# Nanobody variants against tubulin-specific chaperone A

The target was tubulin-specific chaperone A from Mesangiospermae.

Target sequence: MATMRNLKIKTGTCKRIIKELHSYEKEVEREAAKTADMKEKGADSYDLKQQENVLAESRMMVPDCRKRLEAALADLKGTLGELEESEQKSGPEIDDARRTIVEGRP

Starting nanobody (VHH), numbered sequentially rather than by an antibody scheme: QVQLQESGGGLVQAGGSLRLSCKASGITDNSYIMTWYRQAPGKERELVALIYNGVTTRTVDSVKGRFTISRDNVQNTVYLEMNNLKPEDTAVYYCNARKRGQIYGYWGQGTQVTVSS

Predicted starting complex, target first:
């Protein structure tokens, strides 16, 4: 049975994963920009190779995090739907869950 | 001082298995990204697998389902379990340890893996 407590817990899980994903995406953007700058400036080949490794490593973190988010959002949506079917359609937990689902969309 | 020493390489027939070890002295916590790279003759060194925060693992698609990276925090050792080996897996395998936010890390000397048909 879905409860407001369950909804709150699952909303929190989604929020943590969203924050984690945004952190990985920002890291990829920063490392990609740094790599591009090093290429433009003709950086030492050894230094450039090390930076390319850093970028490749940062990119590997994103796909699995996205999959985790998709699963958590599906779980949250299911709980929200059960509450709506039982006429629990408003309240701070409901509003927070709905905002989080919008925030977590690709 | 961080030092990495790989072991466990060797000659194996296609379809076989090997487990590589990377003993990491001087690393006492989960703040390092531990990574296996490999370099085949005439090719650039390439990423194979990494373990982040001591628990989160990733592998490249070419070895997905065949290679598994893991870490034993007590022995301070990172493993690469390699199954269903193919001749194209022939390479020198290197262990790398790098703190997030740093460009340079520590490299081991490498261990040769040769897969015969």
């Amino acid at each position: 049975m879905a409860t407001m407590r369950n909804l709150k817990i699952k909303t929190g899980t989604c929020k943590r994963i969203i924050k984690e994903l945004h952190s990985y995406e920002k890291e990829v953007e920063r490392e990609a920009a740094k790599t591009a700058d090093m290429k433009e400036k003709g950086a030492d080949s050894y230094d450039l190779k090390q930076q390319e490794n850093v970028l490749a490593e940062s990119r590997m973190m994103v796909p699995d995090c996205r999959k985790r988010l998709e699963a958590a959002l599906a779980d949250l949506k299911g709980t929200l739907g059960e509450l709506e079917e039982s006429e629990q359609k408003s309240g701070p937990e409901i509003d927070d869950a709905r905002r989080t689902i919008v925030e977590g969309r690709p | 001082q961080v030092q990495l020493q790989e072991s466990g390489g060797g000659l194996v027939q296609a379809g076989g298995s090997l487990r590589l070890s990377c003993k990491a002295s001087g690393i006492t916590d989960n703040s390092y990204i531990m990574t296996w790279y490999r370099q085949a003759p005439g090719k650039e060194r390439e990423l194979v697998a990494l373990i982040y925060n001591g628990v989160t693992t990733r592998t490249v698609d070419s070895v997905k389902g065949r290679f598994t990276i893991s870490r034993d925090n007590v022995q301070n050792t990172v493993y690469l379990e390699m199954n269903n080996l193919k001749p194209e897996d022939t390479a020198v395998y290197y262990c790398n340890a790098r703190k997030r936010g740093q460009i340079y890390g520590y490299w081991g000397q490498g261990t040769q893996v040769t897969v015969s048909s």

All structures and binding outcomes here were computed, not measured.

1. Mutating binder Thr35 to Ile gave a variant that ranked far worse than the starting design, which stayed the reference (the best design so far). This CDR1 threonine had only grazed target Glu57, and the variant could not be placed reliably on the target. A larger, nonpolar side chain may have been a poor neighbour for that carboxylate.

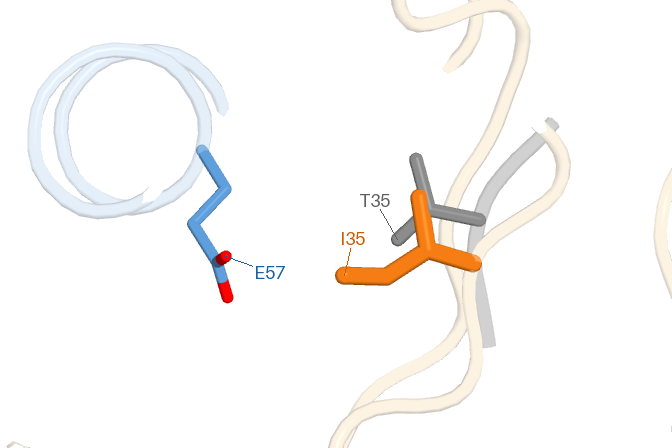
Thr35 to Ile beside target Glu57, with the old side chain in gray, the new one in orange and the target in blue. The close-ups each come from a single predicted structure, whose polar contacts are dashed; the text counts only contacts that most of the models share.

2. With Arg98 to His, Gln102 to Met and Tyr104 to Met in CDR3, the binder underperformed badly in silico. Arg98 had formed a salt bridge with target Glu57 and lain against Val54, which binder Gln102 only brushed. Binder Tyr104 had hydrogen-bonded to target Asp47 and rested on Gln50. No dependable complex emerged, and although losing partners for two acidic residues was a plausible cause, no single mutation could be blamed.

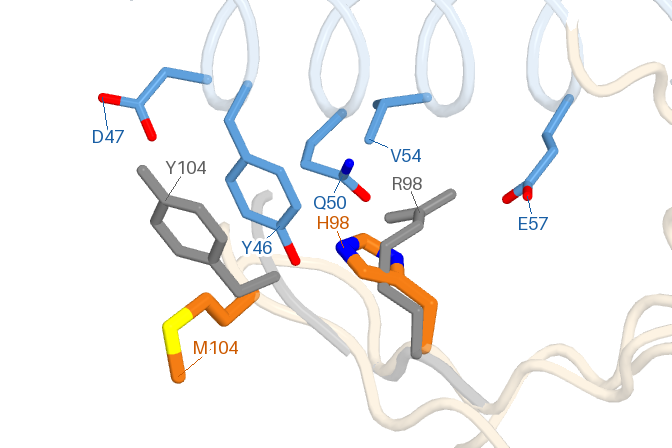
Arg98 to His and Tyr104 to Met, overlaid on the reference pose, with target Tyr46, Asp47, Gln50, Val54 and Glu57.

3. Leu50 to Gly, Gln102 to Trp and Ile103 to Pro were together expected to make a much weaker binder. In the reference, CDR2 Leu50 sat against target Glu57 and Met60, and CDR3 Ile103 against target Gln50 and Gln51. The variant's position on the target was uncertain. Glycine could have left a cavity, while proline and tryptophan could have distorted or crowded CDR3.

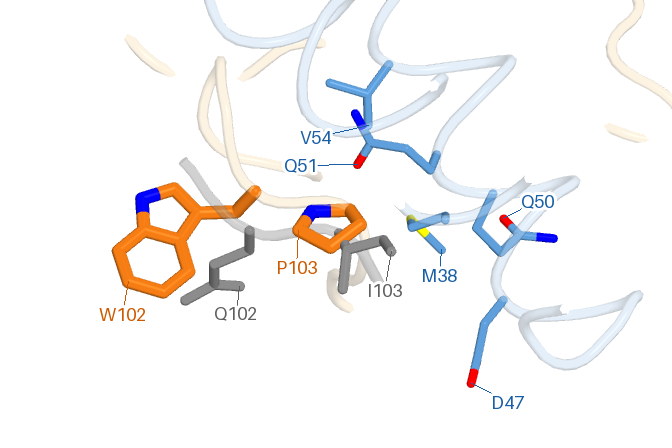
Ile103 to Pro and Gln102 to Trp near target Gln50, Gln51 and Val54.

4. Leu50 to Phe, on its own, ranked far worse than the reference. The binder kept a hydrophobic side chain at the position that had faced target Glu57 and Met60, yet no convincing binding mode was found. This suggested that shape mattered, with a rigid ring fitting poorly in the space leucine had filled.

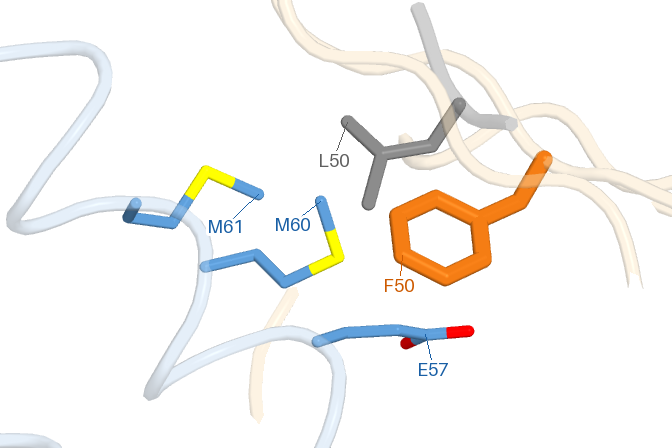
Leu50 to Phe with target Glu57, Met60 and Met61.

5. Changing Tyr104 to Ile made the binder underperform by a wide margin in silico. Isoleucine could not supply the tyrosine's hydrogen bond to target Asp47 or its flat face against Gln50. Either loss might have mattered, but the modelled complex was too uncertain to tell.

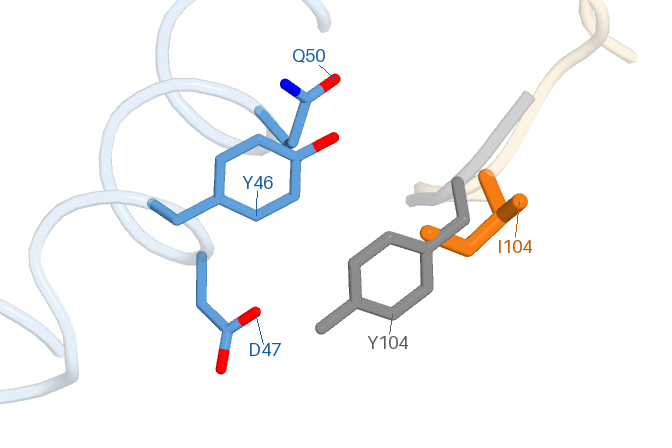
Tyr104 to Ile with target Tyr46, Asp47 and Gln50.

6. Thr56 to Asn in CDR2 ranked better, and this variant became the reference. The threonine had made glancing contact with target Met61, and the asparagine was just as loosely associated with target Glu20, Asp64 and Arg68. Elsewhere, binder Ile33 settled against target Met61, binder Tyr52 gained a hydrogen bond to target Asp64, and binder Asn53 gained one to target Tyr24. Binder Arg45 lost its backbone hydrogen bond to target Lys49, and binder Arg58 its salt bridge to target Asp64. The benefit therefore seemed to come from a reseating of the region around CDR2.

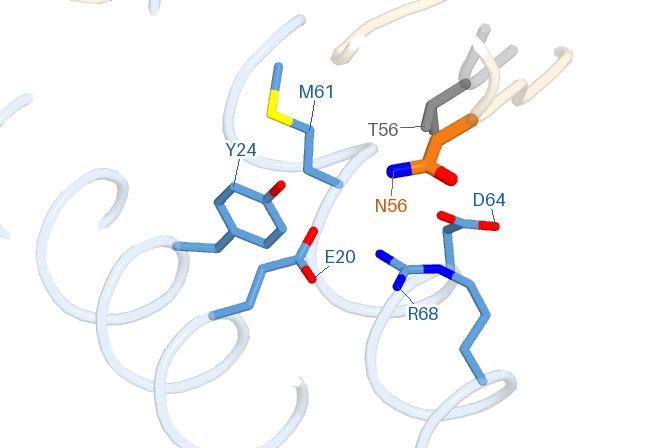
Thr56 to Asn among target Glu20, Tyr24, Met61, Asp64 and Arg68.

7. A variant carrying Leu50 to Lys, Tyr52 to Ile and Tyr104 to Met was expected to be a far weaker binder than the new reference. Binder Tyr52 had nestled among target Tyr24, Met61 and Asp64, hydrogen-bonding to the last, and binder Tyr104 had bonded to target Asp47. The mutations removed both aromatic donors and put a charge where leucine had met target Met60. With no reliable complex, their effects could not be separated.

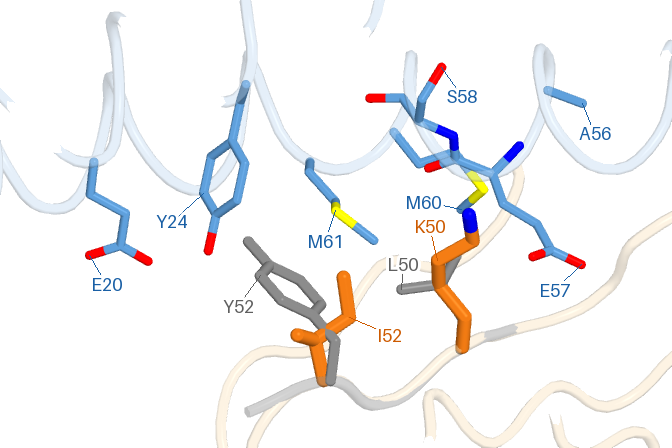
Tyr52 to Ile and Leu50 to Lys, overlaid on the reference pose, with target residues including Tyr24, Glu57, Met60 and Met61.

8. Leu50 to Phe, now in the Asn56 background, again ranked far worse. Leucine had still been lying against target Glu57 and Met60, and its replacement left the binder without a well-defined placement. The shifted contacts nearby had apparently made no room for a ring.

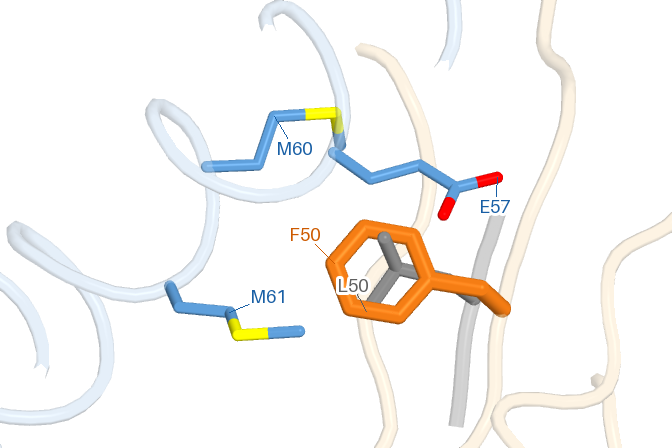
Leu50 to Phe next to target Glu57, Met60 and Met61.

9. The mutation Arg98 to Lys underperformed severely in silico. It preserved the positive charge that had paired with target Glu57, but the variant yielded no trustworthy complex. Charge alone thus appeared insufficient: arginine's longer reach and flat guanidinium group may have been needed to hold the salt bridge while covering target Val54.

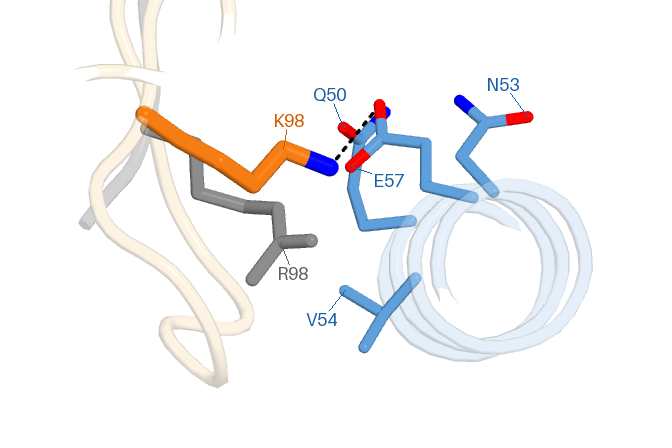
Arg98 to Lys with target Gln50, Asn53, Val54 and Glu57.

10. Combining Leu50 to Arg, Thr59 to Lys and Ile103 to Ser produced a variant that ranked much worse. Binder Thr59 had only skimmed target Met60, whereas the leucine had covered target Glu57 and Met60, and the isoleucine target Gln50 and Gln51. Exchanging these two nonpolar side chains for polar ones probably cost packing, though the complex was poorly defined and no mutation was isolated.

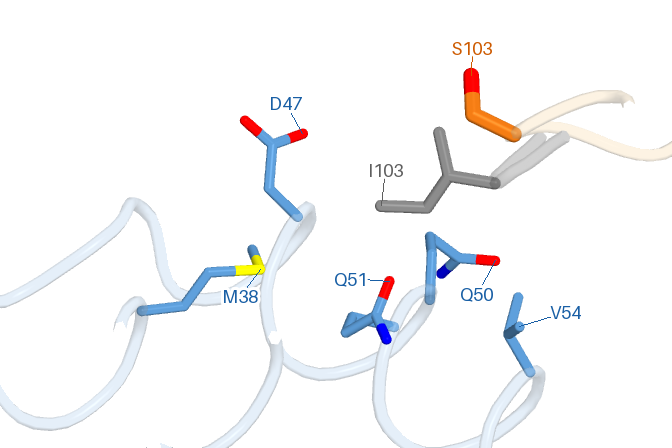
Ile103 to Ser, overlaid on the reference pose, near target Asp47, Gln50 and Gln51.

11. Arg58 to Lys in CDR2 was expected to give a stronger binder and was carried forward with Asn56. The arginine, already without its salt bridge, had leaned on target Met60 and Pro63. Lysine lay against target Met60 and Asp64 instead. The slimmer side chain may have fitted better beside the aspartate, although no salt bridge was seen.

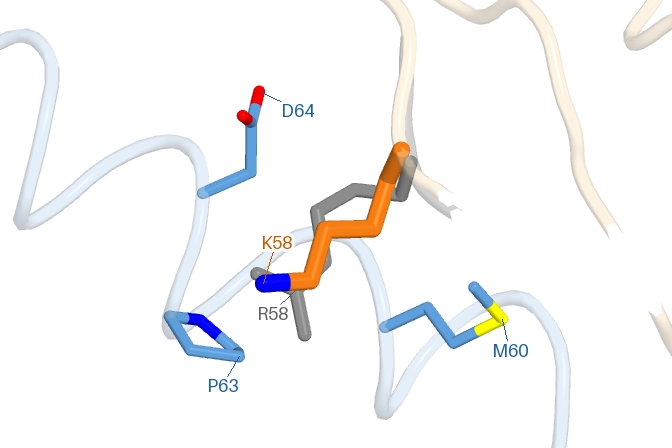
Arg58 to Lys with target Met60, Pro63 and Asp64.

12. Tyr104 to His ranked worse than this updated reference. The tyrosine had rested against target Tyr46 and Gln50 and hydrogen-bonded to Asp47, whereas histidine scarcely reached any of the three. Although also aromatic and polar, it was probably too short to stand in for tyrosine.

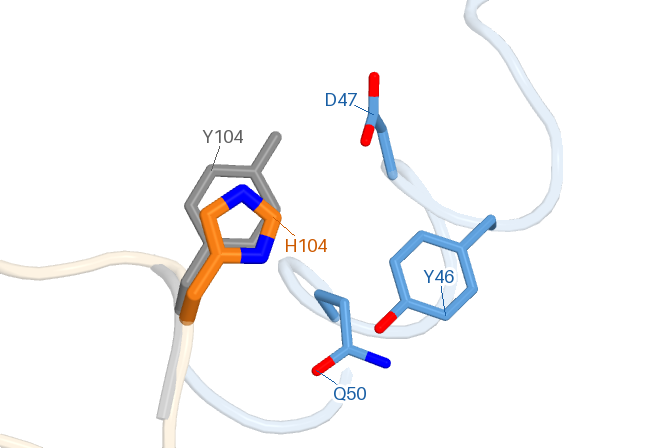
Tyr104 to His beside target Tyr46, Asp47 and Gln50.

13. The CDR2 variant Thr57 to Asn underperformed in silico and was dropped. Both side chains made only marginal contact with target Asp64, so the effect looked indirect. Binder Asn56 gained a hydrogen bond to target Tyr24, but binder Tyr52 lost its bond and packing with target Asp64, and binder Asn53 lost its bond to target Glu20. The branched threonine may have helped hold the loop in shape.

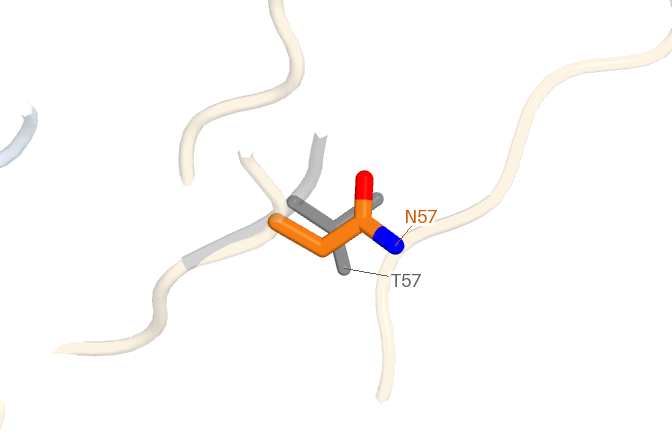
Thr57 to Asn, with no target residue near enough to be drawn.

14. Mutating Arg100 to Gly in CDR3 was expected to weaken binding greatly. The arginine had formed a salt bridge with target Glu27, hydrogen-bonded to Ser23 and lain against Tyr24. Glycine offered no side chain for these contacts and may also have loosened the loop, and the prediction settled on no clear arrangement.

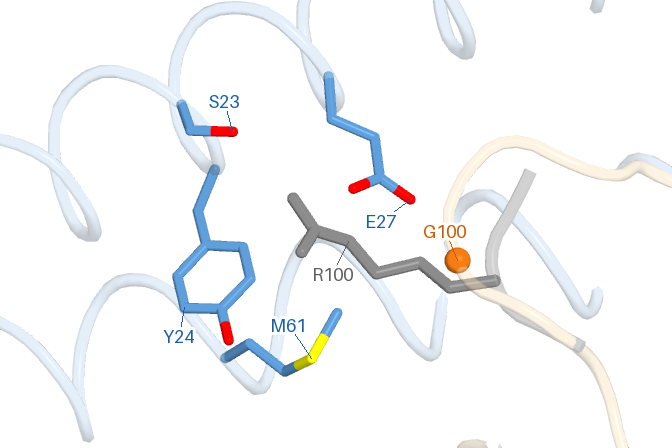
Arg100 to Gly with target Ser23, Tyr24, Glu27 and Met61.

15. Ile103 to Phe outperformed the reference in silico and was kept. Phenylalanine retained the contacts with target Gln50 and Gln51, extended to Asp47 and added a backbone hydrogen bond with Gln50. Binder Tyr104 meanwhile lost its packing against target Tyr46. The broad ring presumably covered this polar stretch of helix well enough to outweigh that loss.

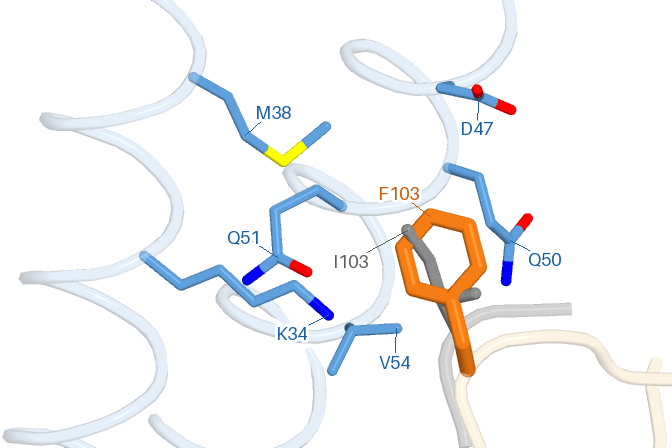
Ile103 to Phe among target Lys34, Met38, Asp47, Gln50, Gln51 and Val54.

16. Leu50 to Phe, made on the reference carrying Asn56, Lys58 and Phe103, ranked far worse once more. Leucine's fit against target Glu57 and Met60 gave way to an unreliable complex. The ring that had suited binder position 103 seemed too bulky at this site in every background tried.

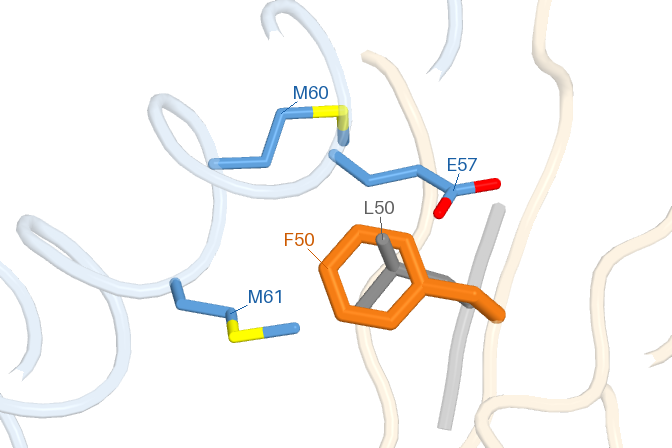
Leu50 to Phe alongside target Glu57, Met60 and Met61.

17. Asn30 to Ser, Lys58 to Asn and Gly105 to Ser together ranked better, and all three were retained. Binder residue 30, in CDR1, had no consistent target contact before or after. Where Lys58 had by now rested only on target Met60, Asn58 lay against Met60 and Asp64 and hydrogen-bonded to the Met60 backbone. Binder Ser105 bonded to target Gln50, which the glycine had hardly touched. Binder Tyr52 also gained a bond to the backbone of target Met61, while binder Tyr104 lost its bond to target Asp47. The new hydrogen bonds were a plausible explanation, but no one mutation could be credited.

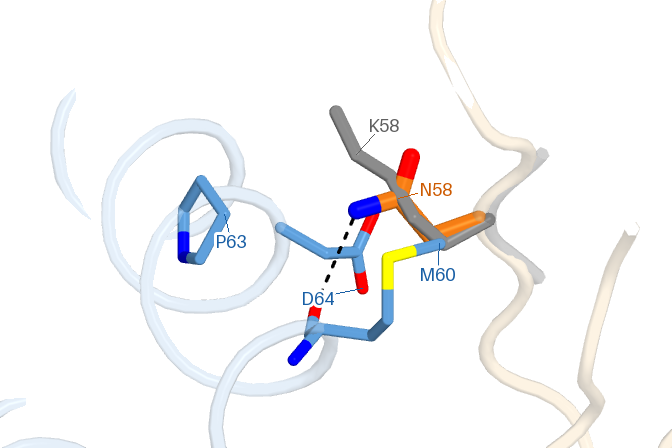
Lys58 to Asn with target Met60, Pro63 and Asp64.

Variant 17 was the best design overall. It ranked far better than the start and had a confidently predicted interface. Its net mutations were Asn30 to Ser, Thr56 to Asn, Arg58 to Asn, Ile103 to Phe and Gly105 to Ser.

Final sequence: QVQLQESGGGLVQAGGSLRLSCKASGITDSSYIMTWYRQAPGKERELVALIYNGVNTNTVDSVKGRFTISRDNVQNTVYLEMNNLKPEDTAVYYCNARKRGQFYSYWGQGTQVTVSS

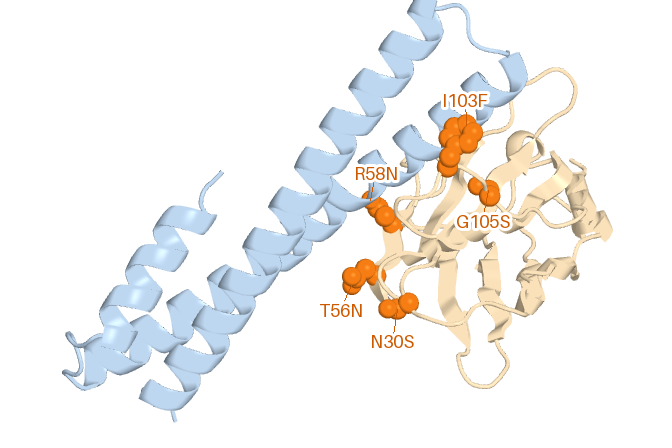
The whole final complex, with the target in pale blue, the binder in pale orange and side chains that differ from the start as orange spheres.

On this helical, largely acidic target surface, the predictions favored a binder with two CDR3 arginines, Arg98 paired with target Glu57 and Arg100 with target Glu27. They also favored a medium-sized aliphatic residue, leucine, at binder position 50, which joined framework Leu47 and Val60 around target Met60. Binder Tyr37 bonded to target Glu57, and binder Tyr52 engaged target Tyr24, Met61, Asp64, Cys65 and Arg68, though neither tyrosine was mutated alone.

Around that core, the better-ranked designs had an aromatic ring at binder position 103, asparagine at 56 and threonine kept at 57. The short hydrogen-bonding residues Asn58 and Ser105 were favored as part of a combination with Ser30. The predictions disfavored a ring at 50, isoleucine at 35, lysine at 98 and glycine at 100. Tyrosine was preferred to isoleucine or histidine at 104, even though its bond to target Asp47 was absent from the final model.